The target is a BrnT family toxin from Acidithiobacillus: MIIRRIRWDEQKHQSSLEKHGLDFRDADWVLESHYRLDVPVVRNDEMRLQSFAYVFEVLAVLSLAHAERGEESCIISFRKASAEEREMYHEWLENDFTD

The starting binder is an antibody Fv: VH: EVQLVESGGGLVQPGGSLRLSCAASGFTFDDDDMNWVRQAPGKGLEWVGEIRDEADSYTTHYAESVKGRFTISRDDSKNSLYLQMNSLKTEDTAVYYCAREEIVLHRATYIAAGFDPWGQGTTVTVSS VL: DIVMTQTPLSLSVTPGQPASISCKSSQSLLSKLGKPFLNWVLQKPGQSPQRLIYEVSNRFSGVPDRFSGSGSGTDFTLKISRVEAEDVGVYYCMQVRSLTTFGQGTKLEIK

The site centres on the target's V39–R43 strand and the N44–D45 loop, with K12, K19, R48 and R79 adding positive charge. Numbering is sequential along each chain, and antibody residues are marked heavy-chain or light-chain. All structures and binding effects here are computed, not measured.

Problem: Light-chain K35 has no steady target contact. What does the replacement K35→F do?

Solution: It is predicted to improve binding greatly, giving a new running best. The ring rests on target V42, as heavy-chain T109 now does, and light-chain K32 reaches target D45. Covering the valine probably outweighs the contacts lost elsewhere.

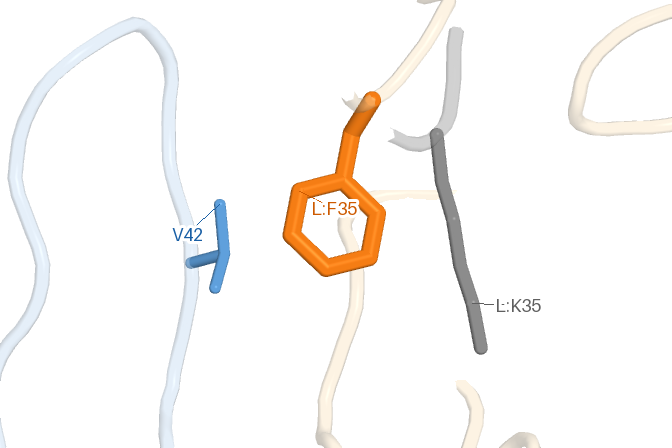
Light-chain K35→F beside target V42, with the old side chain gray, the new one orange and the target blue. Each close-up shows one of several predicted models, with close polar atoms joined by dashes; the text counts only contacts that most of the models share.

Problem: Heavy-chain Y110 touches target V39 and V41 and pairs backbones with P40 and V42. Light-chain L33 touches target V42 and M47. What follows from Y110→F with L33→H?

Solution: Predicted binding improves greatly, and both replacements are kept. The phenylalanine adds target Q50, F52 and M88, while the histidine keeps the leucine's partners. Losing the hydroxyl may let the ring settle deeper, but neither replacement can be credited alone.

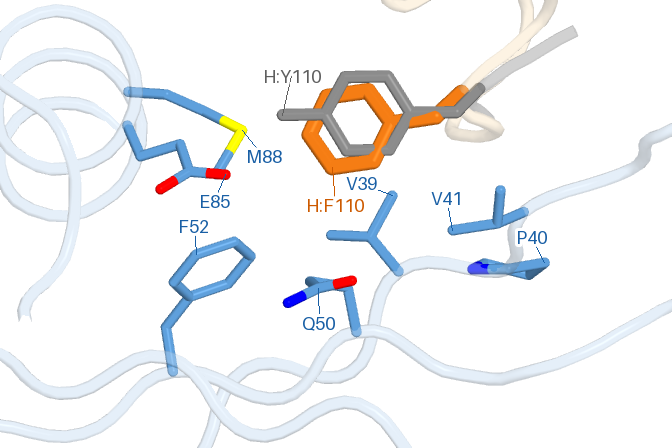
Heavy-chain Y110→F among target V39, V41, Q50, F52 and M88.

Problem: Heavy-chain R52 lies against target R43, a like charge. How does R52→F fare?

Solution: Predicted binding is about the same, so the running best stands. The ring also touches R43, but heavy-chain E101 loses its salt bridge there, perhaps cancelling any relief from repulsion.

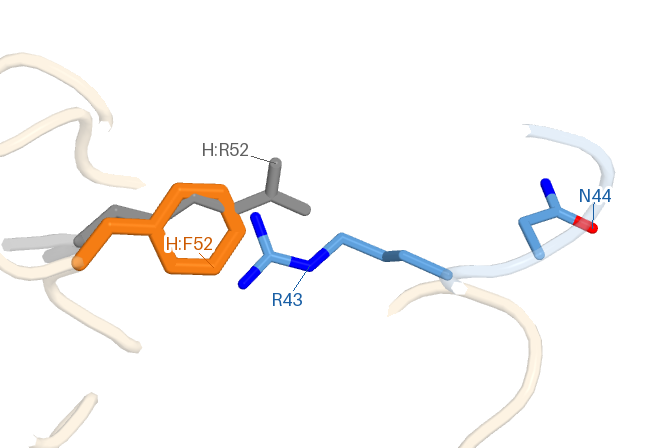
Heavy-chain R52→F near target R43 and N44.

Problem: Heavy-chain E101 forms a salt bridge with target R43, and light-chain F37 touches target V42. What about E101→D with F37→Y?

Solution: This step is predicted to impair binding severely and is dropped. The aspartate has no steady contact, probably being too short. The tyrosine sits against target N44 instead of V42, hydrogen-bonding to its backbone. Either change could be responsible.

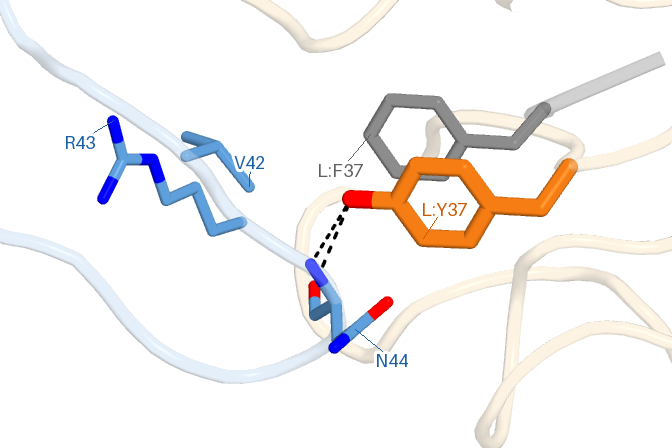
Light-chain F37→Y near target V42, R43 and N44.

Problem: Heavy-chain T109 rests on target P40 and V42. What does T109→W do?

Solution: Predicted binding is greatly impaired, so threonine stays. Tryptophan keeps those partners and adds target M47, while heavy-chain E54 loses contacts with target K12 and K19. The local contacts do not explain the drop, though the bulk may shift the antibody.

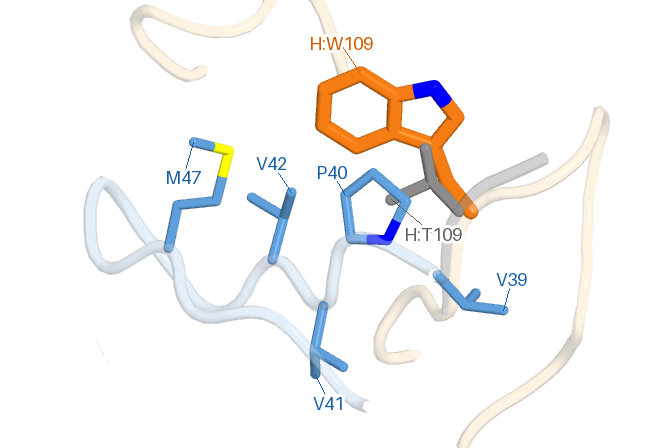
Heavy-chain T109→W near target P40, V42 and M47.

Problem: Target R43 pairs with heavy-chain E101 and is grazed by heavy-chain I103. What comes of E101→L with I103→T?

Solution: The pair is predicted to impair binding and is set aside. Leucine only brushes R43, and threonine has no steady contact. The lost salt bridge is a likely cause, though it is not isolated.

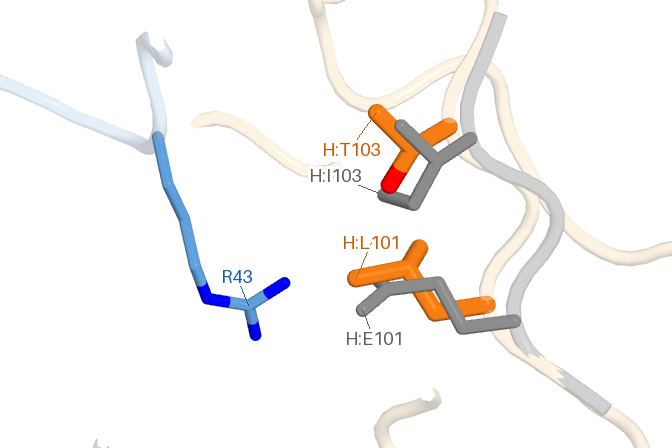
Heavy-chain E101→L and I103→T beside target R43.

Problem: Heavy-chain D31 forms a salt bridge with target R79, while heavy-chain A112 has no steady contact. How do D31→I and A112→P fare?

Solution: They are predicted to improve binding and join the running best. Isoleucine lies against R79, proline grazes target V42, and light-chain R97 gains a hydrogen bond to target N44. Nonpolar contact may suffice at R79, or proline may stiffen its loop.

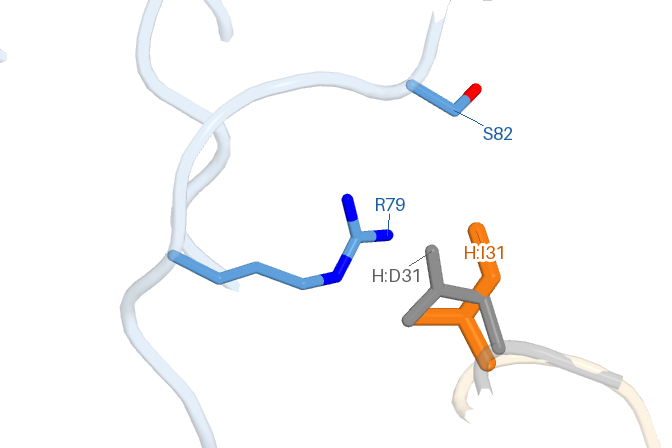
Heavy-chain D31→I near target R79 and S82.

Problem: Light-chain S31 lightly touches target V42, N44 and D45. What does S31→K do?

Solution: It is predicted to impair binding, so serine stays. Lysine meets N44 and forms a salt bridge with D45, but light-chain K32 and H33 lose their hold on that aspartate. The new bridge seems to displace more useful contacts.

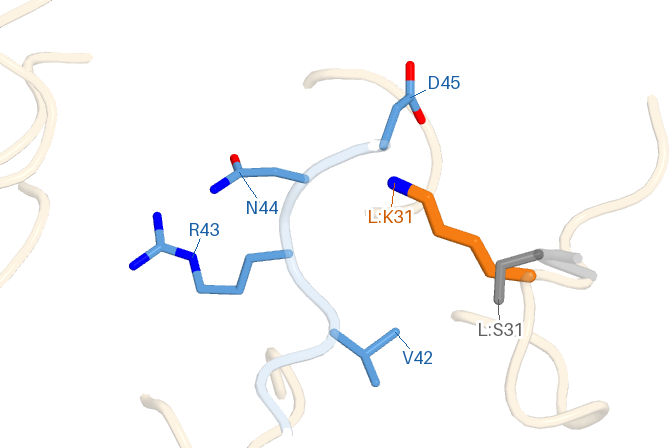
Light-chain S31→K near target V42, N44 and D45.

Problem: Heavy-chain F110 sits among target V39, V41, Q50, F52 and M88. Light-chain H33 touches target V42, D45 and M47. What about F110→Y with H33→Y?

Solution: Predicted binding is essentially unchanged, and neither is kept. The heavy-chain tyrosine loses target Q50 and M88, while the light-chain one adds target E46. The effects may be small or may offset each other.

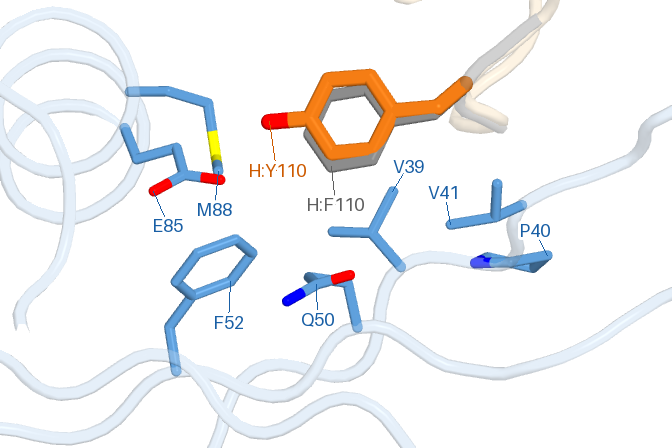
Heavy-chain F110→Y among target V39, V41, Q50, F52 and M88.

Problem: Heavy-chain D32 has no steady contact, and heavy-chain F110 occupies the pocket by target V41. What if D32→K accompanies F110→Y?

Solution: Modelled binding holds level, leaving the running best in place. Lysine finds no partner, and tyrosine again loses target Q50 and M88. Reversing a charge outside the contact surface appears tolerable here.

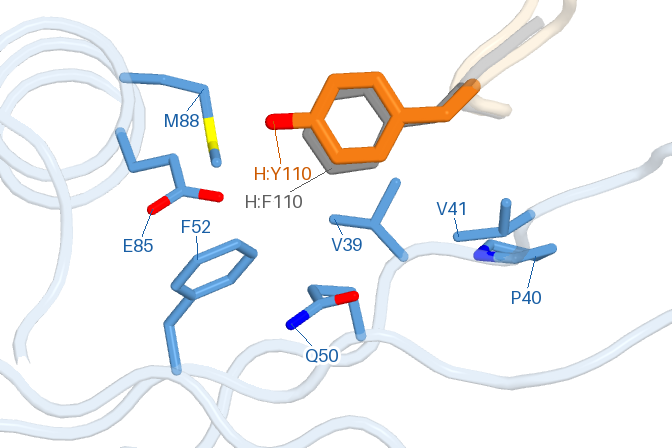
Heavy-chain F110→Y with target V39, V41, F52 and E85.

Problem: Heavy-chain T28 touches target S82, and heavy-chain F110 sits in the same pocket. How does T28→D with F110→Y fare?

Solution: Little change in binding is predicted, and the running best stands. Aspartate adds a hydrogen bond to the backbone of target A83, and tyrosine behaves as before. Its repeated tolerance hints that light-chain L33→H contributes to the earlier gain.

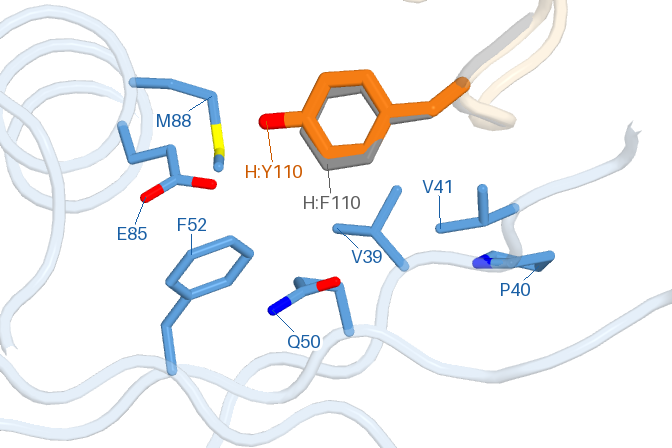
Heavy-chain F110→Y with target P40, V41, Q50 and M88.

Problem: Heavy-chain R52 lies against target R43, and heavy-chain A108 grazes target V39 and P40. What follows from R52→G with A108→V?

Solution: The step is predicted to impair binding sharply and is dropped. Both new residues make only faint contact, and heavy-chain T109 and light-chain H33 come off target V42. Glycine may loosen its loop, or valine may disturb the fit along the strand.

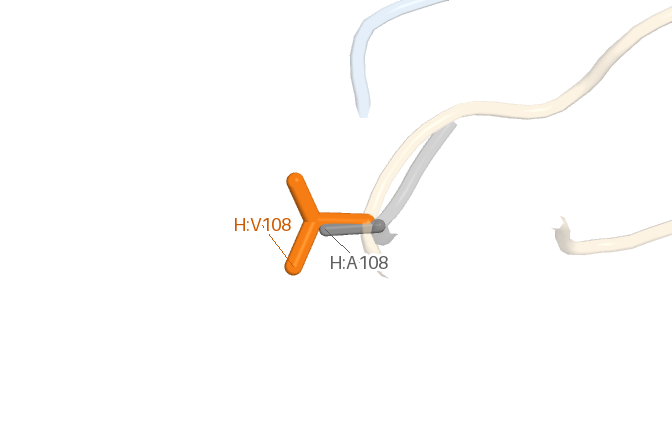
Heavy-chain A108→V, with no target residue close enough to be drawn.

Problem: Light-chain S31 brushes target V42, N44 and D45. What does S31→H do?

Solution: Predicted binding is impaired, and serine stays. Histidine touches V42 and hydrogen-bonds to the N44 backbone, but light-chain K32 and H33 lose target D45, as with lysine. This position probably needs a small side chain.

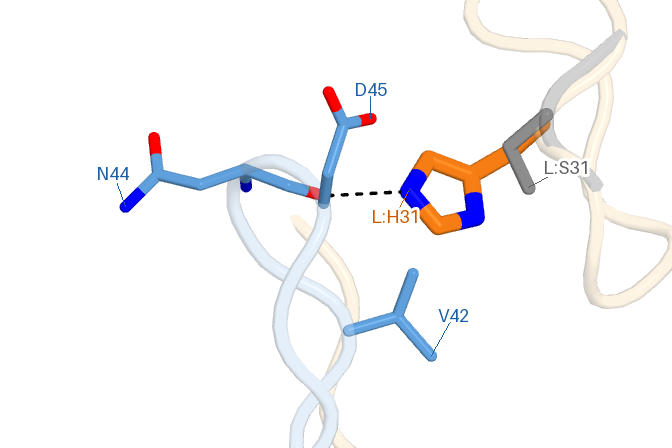
Light-chain S31→H near target V42, N44 and D45.

Problem: Heavy-chain E54 hydrogen-bonds to target S15 and S16 and touches K19, while heavy-chain F110 fills its pocket. What comes of E54→D with F110→W?

Solution: Together they are predicted to impair binding, and neither is kept. Tryptophan retains the pocket contacts, while aspartate trades the serines for target K12 and H20. Heavy-chain D30 and E101 lose their salt bridges, suggesting a costly rearrangement that either replacement could cause.

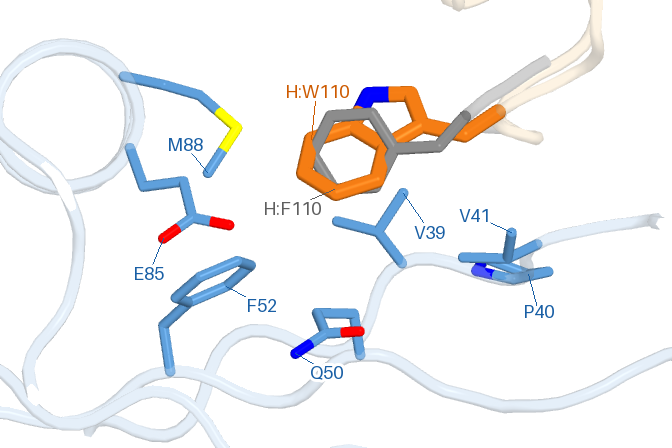
Heavy-chain F110→W among target V39, V41, Q50, F52 and M88.

Problem: Heavy-chain E54 meets target S15, S16 and K19, and heavy-chain D56 forms a salt bridge with target R48. How do E54→Y and D56→Q fare?

Solution: A large loss of binding is predicted, so both acids stay. Tyrosine lies on target S16, K19 and H20 without the hydrogen bonds, and glutamine only skims target R43 and R48. Removing negative charge probably suits this basic surface poorly.

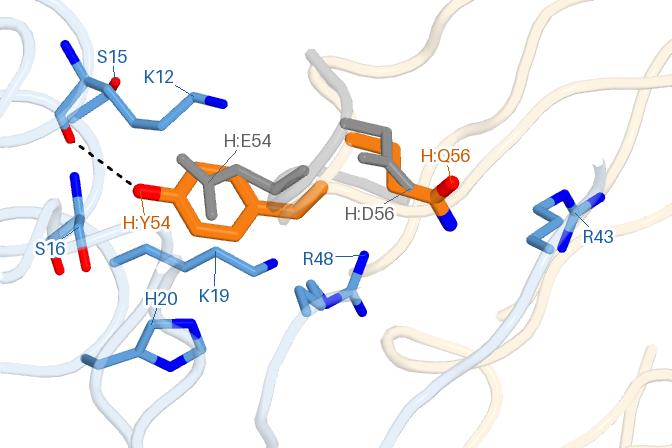
Heavy-chain E54→Y and D56→Q near target S15, S16, K19, H20, R43 and R48.

Problem: Heavy-chain F110 contacts target V39, V41, Q50, F52 and M88. What does F110→V do?

Solution: It is predicted to impair binding greatly and is dropped. Backbone pairing with target P40 and V42 survives, but the side chain reaches only V41, probably leaving the pocket underfilled.

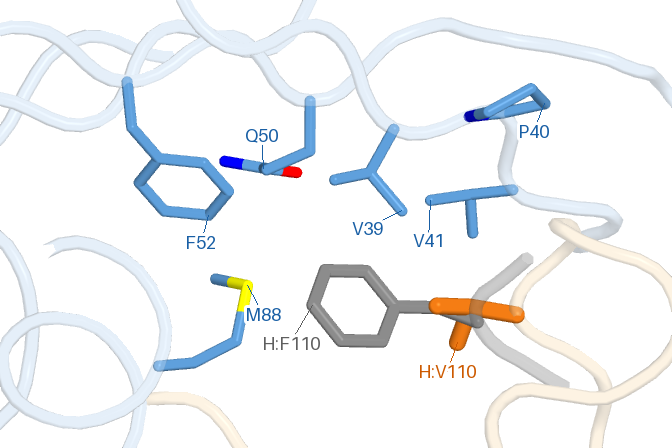
Heavy-chain F110→V among target V39, V41, Q50, F52 and M88.

The best design overall carries light-chain L33→H and K35→F with heavy-chain D31→I, Y110→F and A112→P, and is predicted to bind far better than the start: VH: EVQLVESGGGLVQPGGSLRLSCAASGFTFDIDDMNWVRQAPGKGLEWVGEIRDEADSYTTHYAESVKGRFTISRDDSKNSLYLQMNSLKTEDTAVYYCAREEIVLHRATFIPAGFDPWGQGTTVTVSS VL: DIVMTQTPLSLSVTPGQPASISCKSSQSLLSKHGFPFLNWVLQKPGQSPQRLIYEVSNRFSGVPDRFSGSGSGTDFTLKISRVEAEDVGVYYCMQVRSLTTFGQGTKLEIK

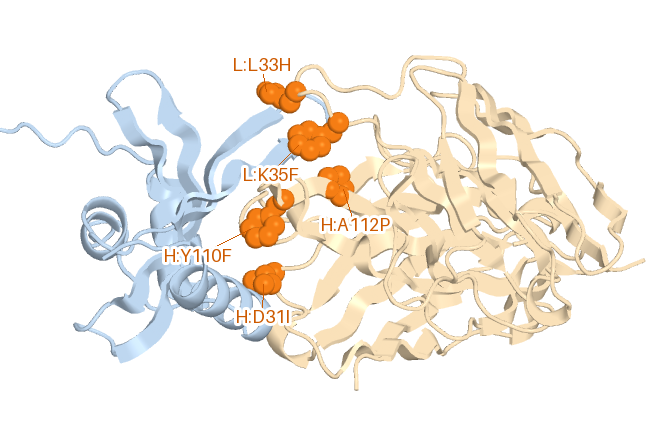
The final complex, with the target pale blue, the binder pale orange and side chains that differ from the start as orange spheres.

The predictions favor a binder that pairs with the target's P40–V42 backbone and covers the nonpolar surface around it. That means an aromatic ring at heavy-chain 110, where phenylalanine and tyrosine appear comparable, and phenylalanine at light-chain 35 over target V42. Light-chain H33 and heavy-chain I31 and P112 are favored too, though only as parts of paired replacements.

Around this core, the predictions favor keeping heavy-chain acids: E101 facing target R43, D56 facing R48, and D30 and E54 along the S15–K19 helix. They also favor a small residue at light-chain 31, which leaves its neighbours on target D45. They argue against valine at heavy-chain 110, tryptophan at heavy-chain 109, heavy-chain G52 combined with V108, and combinations that shorten or neutralize heavy-chain E54 or E101.